# Designing a minibinder against Bacteroidota LptC

The starting design was a 70-residue minibinder set against an exposed strand of LptC from Bacteroidota, the periplasmic protein of the lipopolysaccharide export ABC transporter. All structures and outcomes here came from a structure prediction model, and real binding may differ.

Target sequence: MIRNYLLFFSALFSLVACGPKEEDFKKIPSIIYDLPVEVGNNVSIAYTDSGYLKAKLFAPLLERYASDARNQTEMKDGITAYFYSQEGKVNSYIKSKYAVRDERDRTITARKDVNVVNNKGDTLRTEELIWDEKTDRIYSDKSVRITSPDKIILGTGFESNTAFTKFRVLNITGIISLNQ

Starting design: MIILRIKEYKDGSLEVEIKEPGVKHDIIYEYNYGKDEKKRRKFIRRIERRGRRLAKKKGLPFELRYRKIR

Modelled complex:
Amino acid sequence: MIRNYLLFFSALFSLVACGPKEEDFKKIPSIIYDLPVEVGNNVSIAYTDSGYLKAKLFAPLLERYASDARNQTEMKDGITAYFYSQEGKVNSYIKSKYAVRDERDRTITARKDVNVVNNKGDTLRTEELIWDEKTDRIYSDKSVRITSPDKIILGTGFESNTAFTKFRVLNITGIISLNQ
Amino acid sequence: MIILRIKEYKDGSLEVEIKEPGVKHDIIYEYNYGKDEKKRRKFIRRIERRGRRLAKKKGLPFELRYRKIR
């Protein structure tokens, strides 16, 4: 009885023993691999200050890089980001097809088809928008198109609060009045 | 001190926070590994390793705070 179990157990073990040894990986010539250390699907990110929810971000894909050469969190499949009032209402939201957080600078850069909507009916379209988490400034040096109920503003450069209620286009290149 | 907080929920979701001294906001990541306990455990080990490396790089002590939520 015990002899049969030992032979059976021994056969199963021999099938597993053919894998590479850990030391063999250490002998591989030095190649810099830029691989994510953490990967998440359908990740949510909550920014709070003293229990108050300031922002919530949703990323279908999140990849964390933690080397000195690349210390960032990449969201290749885009984000939806909500910014909240102290009363818990949505002040604004941002959607983009790509985003990256610089872990040293504590900035989030949204890229590719960036759309912003505030709670006053204003929208903003651009190719790049940066949120500085330290100062709560939102800005861009790219072309912007801002649509409000009564006008469209075209320009380059943009600055705003996170609510998108106090914003400025740095170099206005056009204004189109709408029939309101 | 570098503090790694992990809350594990019954549905397999994880709340993860790495706190550094002097950082203004609390940033809480929520990951969901569902019933895949092996991927969840592997992810927790990777996060703890990154937290310990951060503490070593900054010359700070490290504390893991792990809790299962019922």
């Amino acid at each position: 009885m015990i002899r049969n179990y030992l032979l059976f157990f021994s056969a199963l073990f021999s099938l597993v023993a053919c894998g590479p040894k850990e030391e063999d990986f250490k002998k591989i010539p030095s190649i810099i691999y830029d691989l994510p250390v953490e990967v998440g699907n359908n990740v949510s990110i909550a920014y709070t200050d003293s229990g108050y929810l300031k922002a919530k971000l949703f990323a279908p894909l999140l990849e964390r890089y933690a080397s000195d050469a690349r210390n960032q969190t990449e969201m290749k499949d885009g984000i939806t980001a909500y910014f909240y009032s102290q009363e818990g209402k949505v002040n604004s939201y941002i959607k983009s097809k790509y985003a990256v957080r610089d872990e040293r600078d504590r900035t989030i850069t949204a890229r590719k088809d960036v759309n912003v909507v505030n709670n006053k009916g204003d929208t903003l379209r651009t190719e790049e928008l940066i949120w500085d988490e330290k100062t709560d400034r939102i800005y861009s040096d790219k072309s912007v198109r801002i649509t409000s109920p009564d006008k469209i503003i075209l320009g380059t450069g943009f600055e705003s609060n996170t609510a998108f209620t106090k914003f400025r286009v740095l170099n206005i290149t056009g204004i189109i009045s709408l029939n309101q | 001190m570098i503090i790694l907080r992990i809350k594990e929920y019954k549905d397999g979701s994880l709340e993860v926070e790495i706190k550094e001294p002097g950082v203004k906001h609390d940033i809480i990541y929520e990951y969901n590994y569902g019933k895949d306990e092996k991927k969840r455990r592997k992810f927790i080990r990777r996060i703890e390793r990154r937290g310990r490396r951060l503490a070593k790089k900054k010359g700070l002590p490290f504390e893991l705070r792990y809790r299962k939520i019922r």

The binder's third strand extended the target's sheet, with binder D26, I28 and E30 forming backbone hydrogen bonds to target T48, A46 and S44. The intervening binder side chains, I27, Y29 and Y31, lay against the target's surface. The binder's helix crossed target E38 and reached D68, while the binder loop carrying K24 and H25 sat near target K54.

Each variant carried one substitution and was compared with the incumbent, the best design up to that point.

## The paired strand and the loop before it

H25->S changed a binder loop residue that rested against target Y47 and K54. The calculation strongly disfavored the variant. Serine kept no consistent contact with the target, which suggested that it was too small to fill the space of the histidine ring.

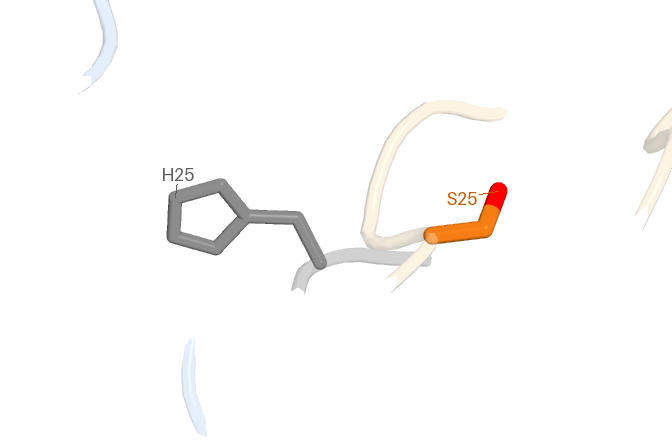
H25->S with the old binder overlaid on the new pose, the old side chain in gray and the new in orange; target residues, blue in these close-ups, are too distant to appear. Each close-up shows one of several predicted models, with close polar atoms joined by dashes; the text counts only contacts that most of the models share.

D26->W altered the start of the binder's third strand, where aspartate paired through its backbone with target T48. By the score, this was far inferior to the incumbent. The model could not place the variant with confidence, so its contacts offered no explanation. A bulky indole may have been hard to accommodate where the strands came together.

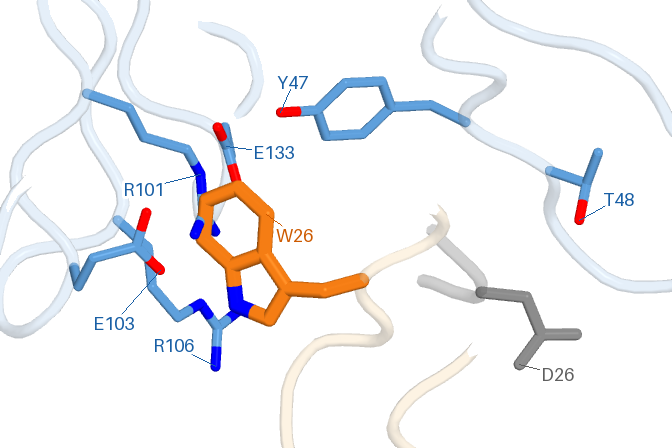
D26->W overlaid on the earlier pose, with target Y47, T48, R101, E103, R106 and E133.

D26->E lengthened the same residue opposite target T48 by one methylene while keeping its charge. It too was heavily disfavored. The binder adopted a different pose, in which the glutamate only grazed target S44. Negative charge alone was evidently insufficient, and aspartate's short reach may have mattered.

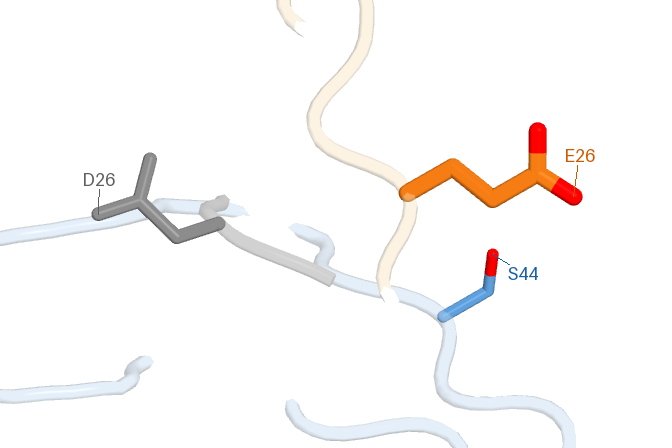
D26->E with the old binder overlaid on the new pose, showing target S44.

Y31->W enlarged the aromatic residue at the other end of the binder strand, which lay over target G40 and V43. The result was much inferior by the score. The binder was repositioned, with W31 pairing through its backbone with target T48 and leaning on R106, E133 and K134. The larger ring probably fitted the original site poorly, and its new contacts came at the expense of the strand register.

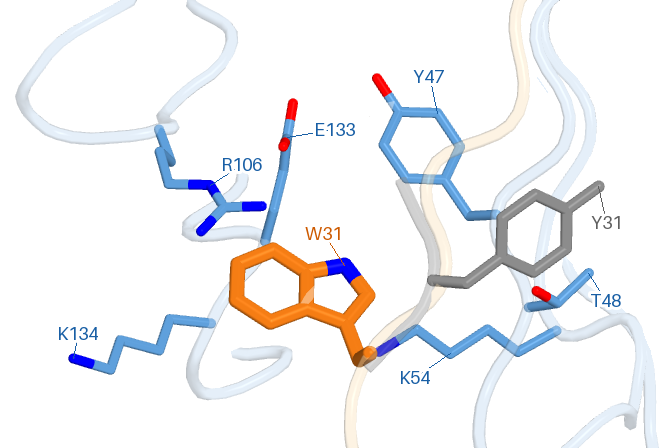
Y31->W with the old binder overlaid on the new pose, showing target Y47, T48, K54, R106, E133 and K134.

E30->Q removed the charge from a binder strand residue that hydrogen-bonded to target S44 through both backbone and side chain. The calculation had no real preference, and the incumbent stayed. Glutamine preserved both interactions. An amide can hydrogen-bond to a serine hydroxyl much as a carboxylate can, so the charge appeared dispensable.

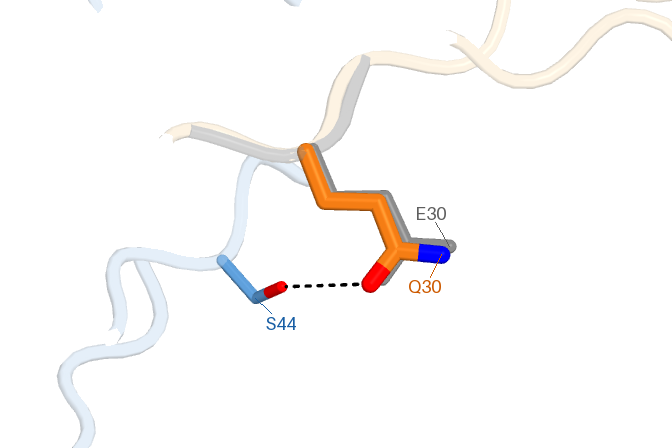
E30->Q beside target S44.

E30->D instead kept the charge and shortened the side chain that reached target S44. This variant was disfavored by a wide margin and yielded no reliable pose. Taken with the glutamine result, it suggested that length mattered more than charge. Aspartate's low propensity for strands may also have contributed.

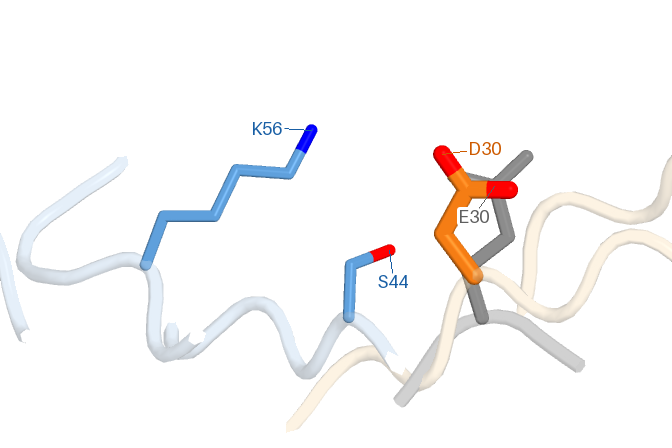
E30->D with target S44 and K56.

Y29->L replaced the ring in the middle of the binder strand, which covered target I45 and L62. The score put it far below the incumbent, and its placement was uncertain. Leucine is also hydrophobic, but it may have lacked the reach and broad face needed to cover this patch.

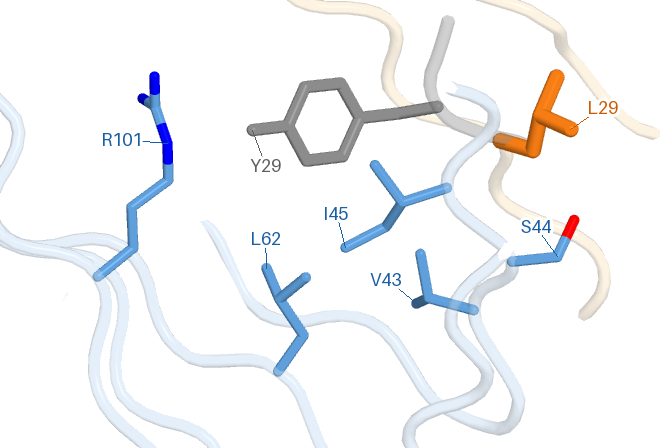
Y29->L overlaid on the earlier pose, with target V43, S44, I45, L62 and R101.

## The helix at target E38

R50->Q neutralized a binder helix residue that formed a salt bridge with target E38 and lay against both E38 and the like-charged R64. The calculation disfavored it sharply. No dependable pose emerged, but glutamine cannot form a salt bridge, and that loss plausibly outweighed any relief from repulsion by R64.

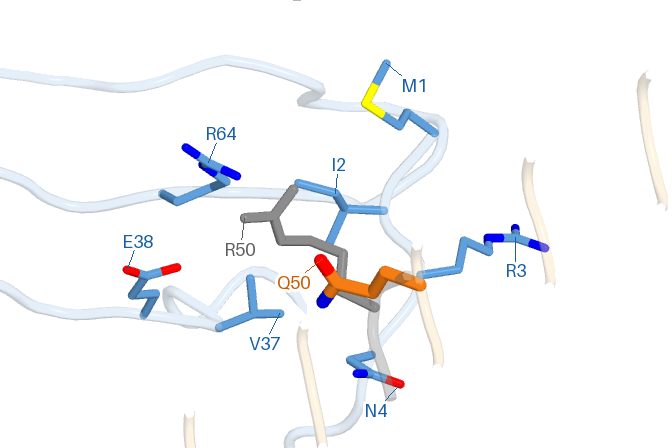
R50->Q with target V37, E38, R64 and the N-terminal residues M1 to N4.

## The strand and loop around target Y47

I27->F put an aromatic ring at the binder strand position that rested on target Y47. The variant proved greatly inferior by the score, and the model did not settle on how it bound. Isoleucine is compact and β-branched, which suits a strand, whereas phenylalanine may have crowded the tyrosine.

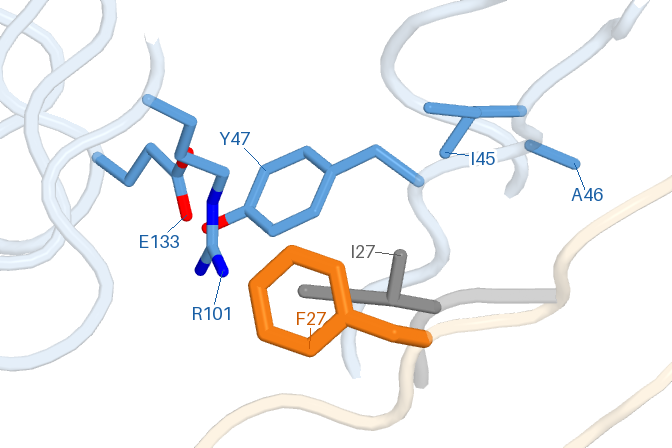
I27->F with target I45, A46, Y47, R101 and E133.

K24->S shortened a binder loop residue that formed a salt bridge with target D136 while sitting near the like-charged K54. It was disfavored. Serine merely brushed target D49, and the neighboring binder H25 came away from target Y47. Lysine's length and charge may have helped hold the loop against the target's acidic side chains.

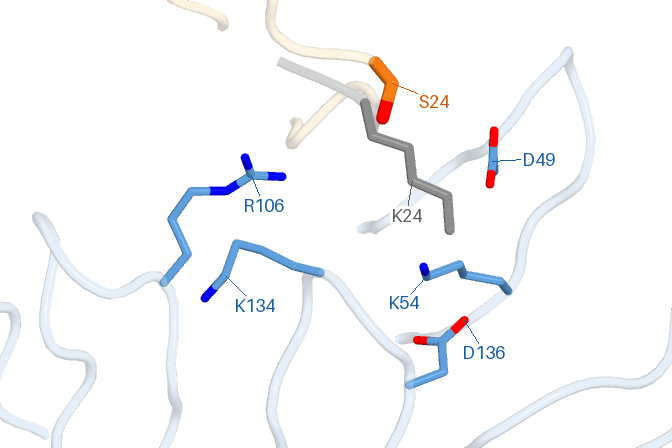
K24->S with target D49, K54, R106, K134 and D136.

## The helix along target V37 and E38

R46->H changed a binder helix residue that had only slight contact with target V37 and E38. By the score, the variant was inferior. Histidine sat against both residues and hydrogen-bonded to the V37 backbone and to E38. However, binder I47 lost its contact with E38, and binder K57 lost its salt bridge to target D68. The rigid ring may have gained its local contacts by displacing the rest of the helix.

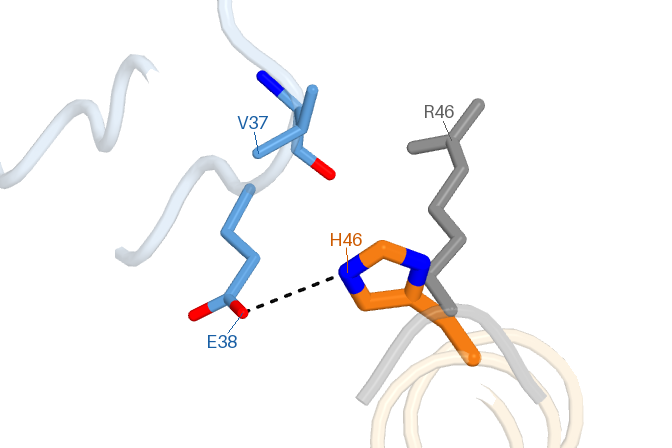
R46->H beside target V37 and E38.

I47->V trimmed one carbon from the next helix residue, which pressed against target E38. The calculation favored this variant, and it became the incumbent. Valine still touched E38, while binder H25 left target Y47 and lay against D49 and K54. The contacts did not clearly explain the gain, although a smaller side chain may have let the helix seat more comfortably.

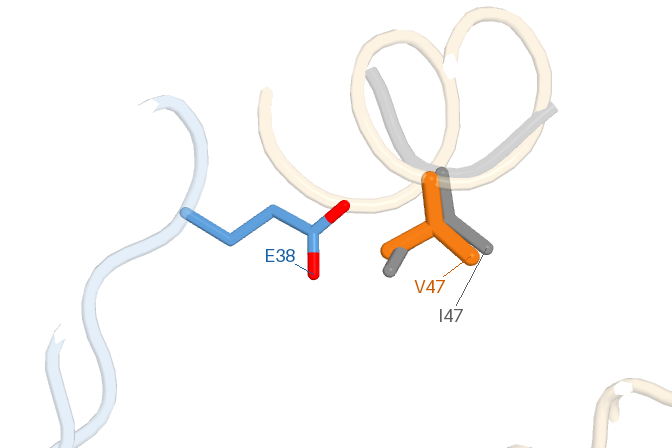
I47->V beside target E38.

## The loop near target D49 and K54

H25->K was made on the incumbent carrying V47, where binder H25 touched target D49 and K54 and hydrogen-bonded to the latter. The variant was far inferior by the score. Lysine kept contact with D49 and hydrogen-bonded to the backbone of target E133, but it put a positive charge near K54. Since serine had also fared badly, the site seemed to suit a mostly neutral ring that offered both surface and hydrogen bonding.

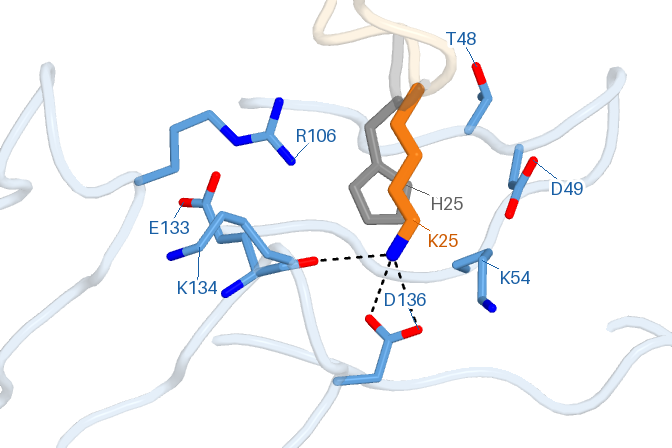
H25->K with target T48, D49, K54, R106, E133, K134 and D136.

K24->N replaced a binder lysine that, in this incumbent, only skimmed target T48 and D49. The calculation disfavored it. Asparagine barely reached D49, and binder H25 lost both its packing and its hydrogen bond with target K54. As with serine, a short neutral residue at position 24 unsettled its neighbor, suggesting that lysine helped position the loop even when its own contacts were light.

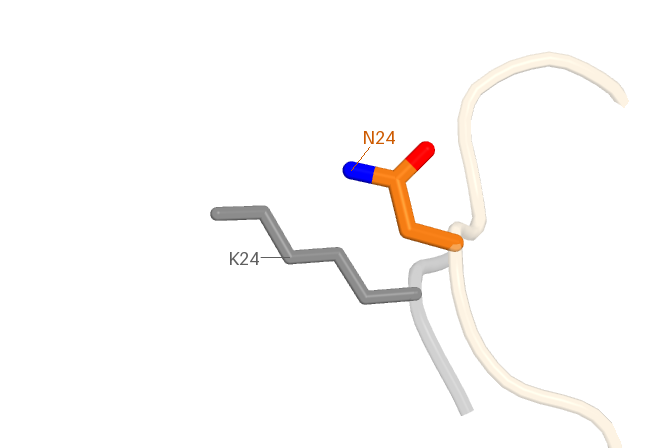
K24->N, with no target residue near enough to be shown.

## The helix beside the target V37 backbone

R46->S placed a small polar residue where the incumbent's arginine hydrogen-bonded to the backbone of target V37. This variant was superior by the score and became the incumbent, with V47 retained. Serine kept the bond to V37, and also lay against target E38 and hydrogen-bonded to it. Elsewhere, the backbone of binder V47 gained a hydrogen bond to E38, and binder Y31 reached target L62.

Histidine at position 46 had made similar local contacts, though in a design that still had I47. The likelier advantage of serine was therefore its size, which may have let the helix approach the target more closely.

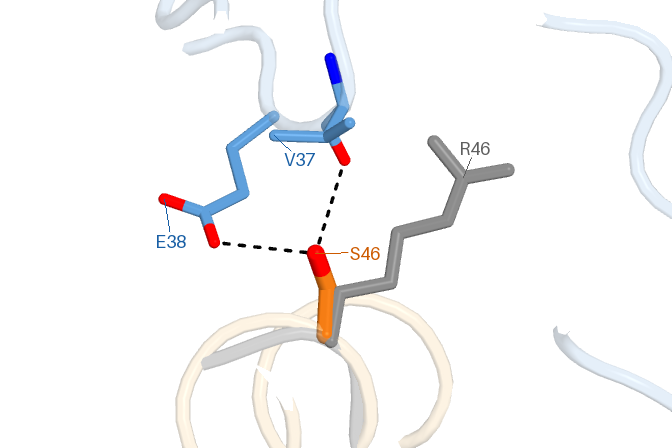
R46->S with the old binder overlaid on the new pose, showing target V37 and E38.

## The strand opposite target T48

D26->N, made on the incumbent with S46 and V47, removed the charge but kept the shape of the binder residue paired with target T48. It was disfavored by the calculation. The backbone pairing survived, while binder Y31 lost its contact with target L62, a distant change with no obvious local cause. With tryptophan and glutamate also inferior, the position appeared to prefer a side chain that was both short and acidic.

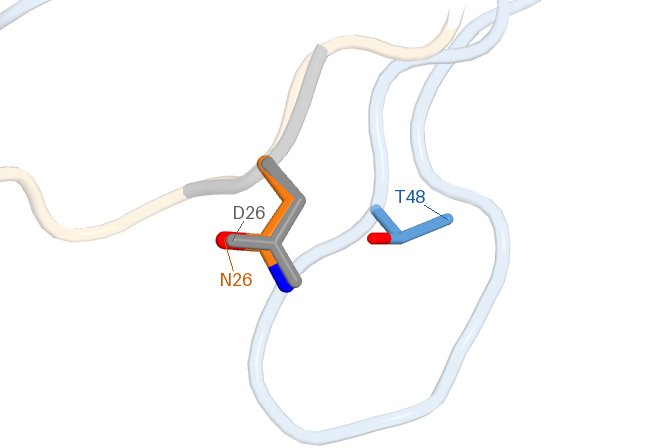
D26->N beside target T48.

## The resulting interface

The best design overall carried R46->S + I47->V. It was far superior to the starting design by the score, and its interface was predicted with confidence.

Final design: MIILRIKEYKDGSLEVEIKEPGVKHDIIYEYNYGKDEKKRRKFIRSVERRGRRLAKKKGLPFELRYRKIR

The original strand pairing remained. In the binder loop, K24 now formed a salt bridge with target D49, and H25 lay against target Y47 and D49. Along the helix, binder R50 and K57 retained their salt bridges to target E38 and D68, and binder R53 hydrogen-bonded to the backbone of target A66.

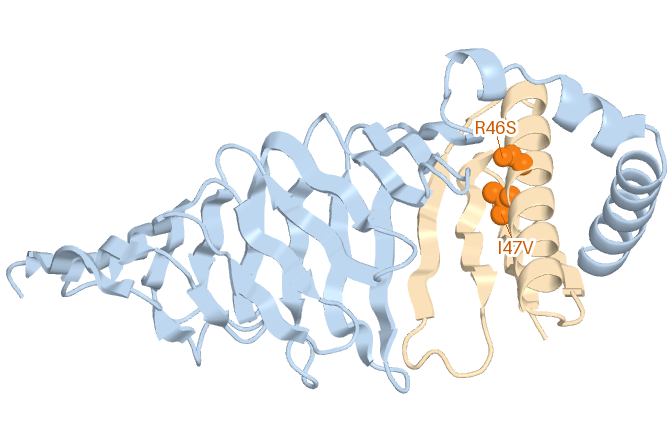
The whole final complex, with the target in pale blue, the binder in pale orange and the side chains that differ from the start as orange spheres.

## What the target wants from a binder

The predictions favored a binder strand paired with target S44, A46 and T48, with closely fitted side chains. On the binder, that meant a short acid at 26, isoleucine at 27 against target Y47, and tyrosines at 29 and 31 over target G40, V43, I45 and L62. Position 30 accepted either glutamate or glutamine to reach target S44. In the preceding loop, lysine at 24 and histidine at 25 were preferred to every replacement tried.

Around target V37 and E38, the predictions favored small residues on the binder helix, a hydrogen-bonding serine at 46 and valine at 47, with arginine at 50 supplying the salt bridge to E38.

The substitutions to avoid, by the calculation, were larger aromatics at binder 26, 27 or 31, shorter side chains at 29 or 30, histidine at 46, lysine at 25 beside target K54, and loss of charge at 24, 26 or 50. New contacts at a substituted residue were a poor guide when they came with a shifted pose or lost contacts elsewhere.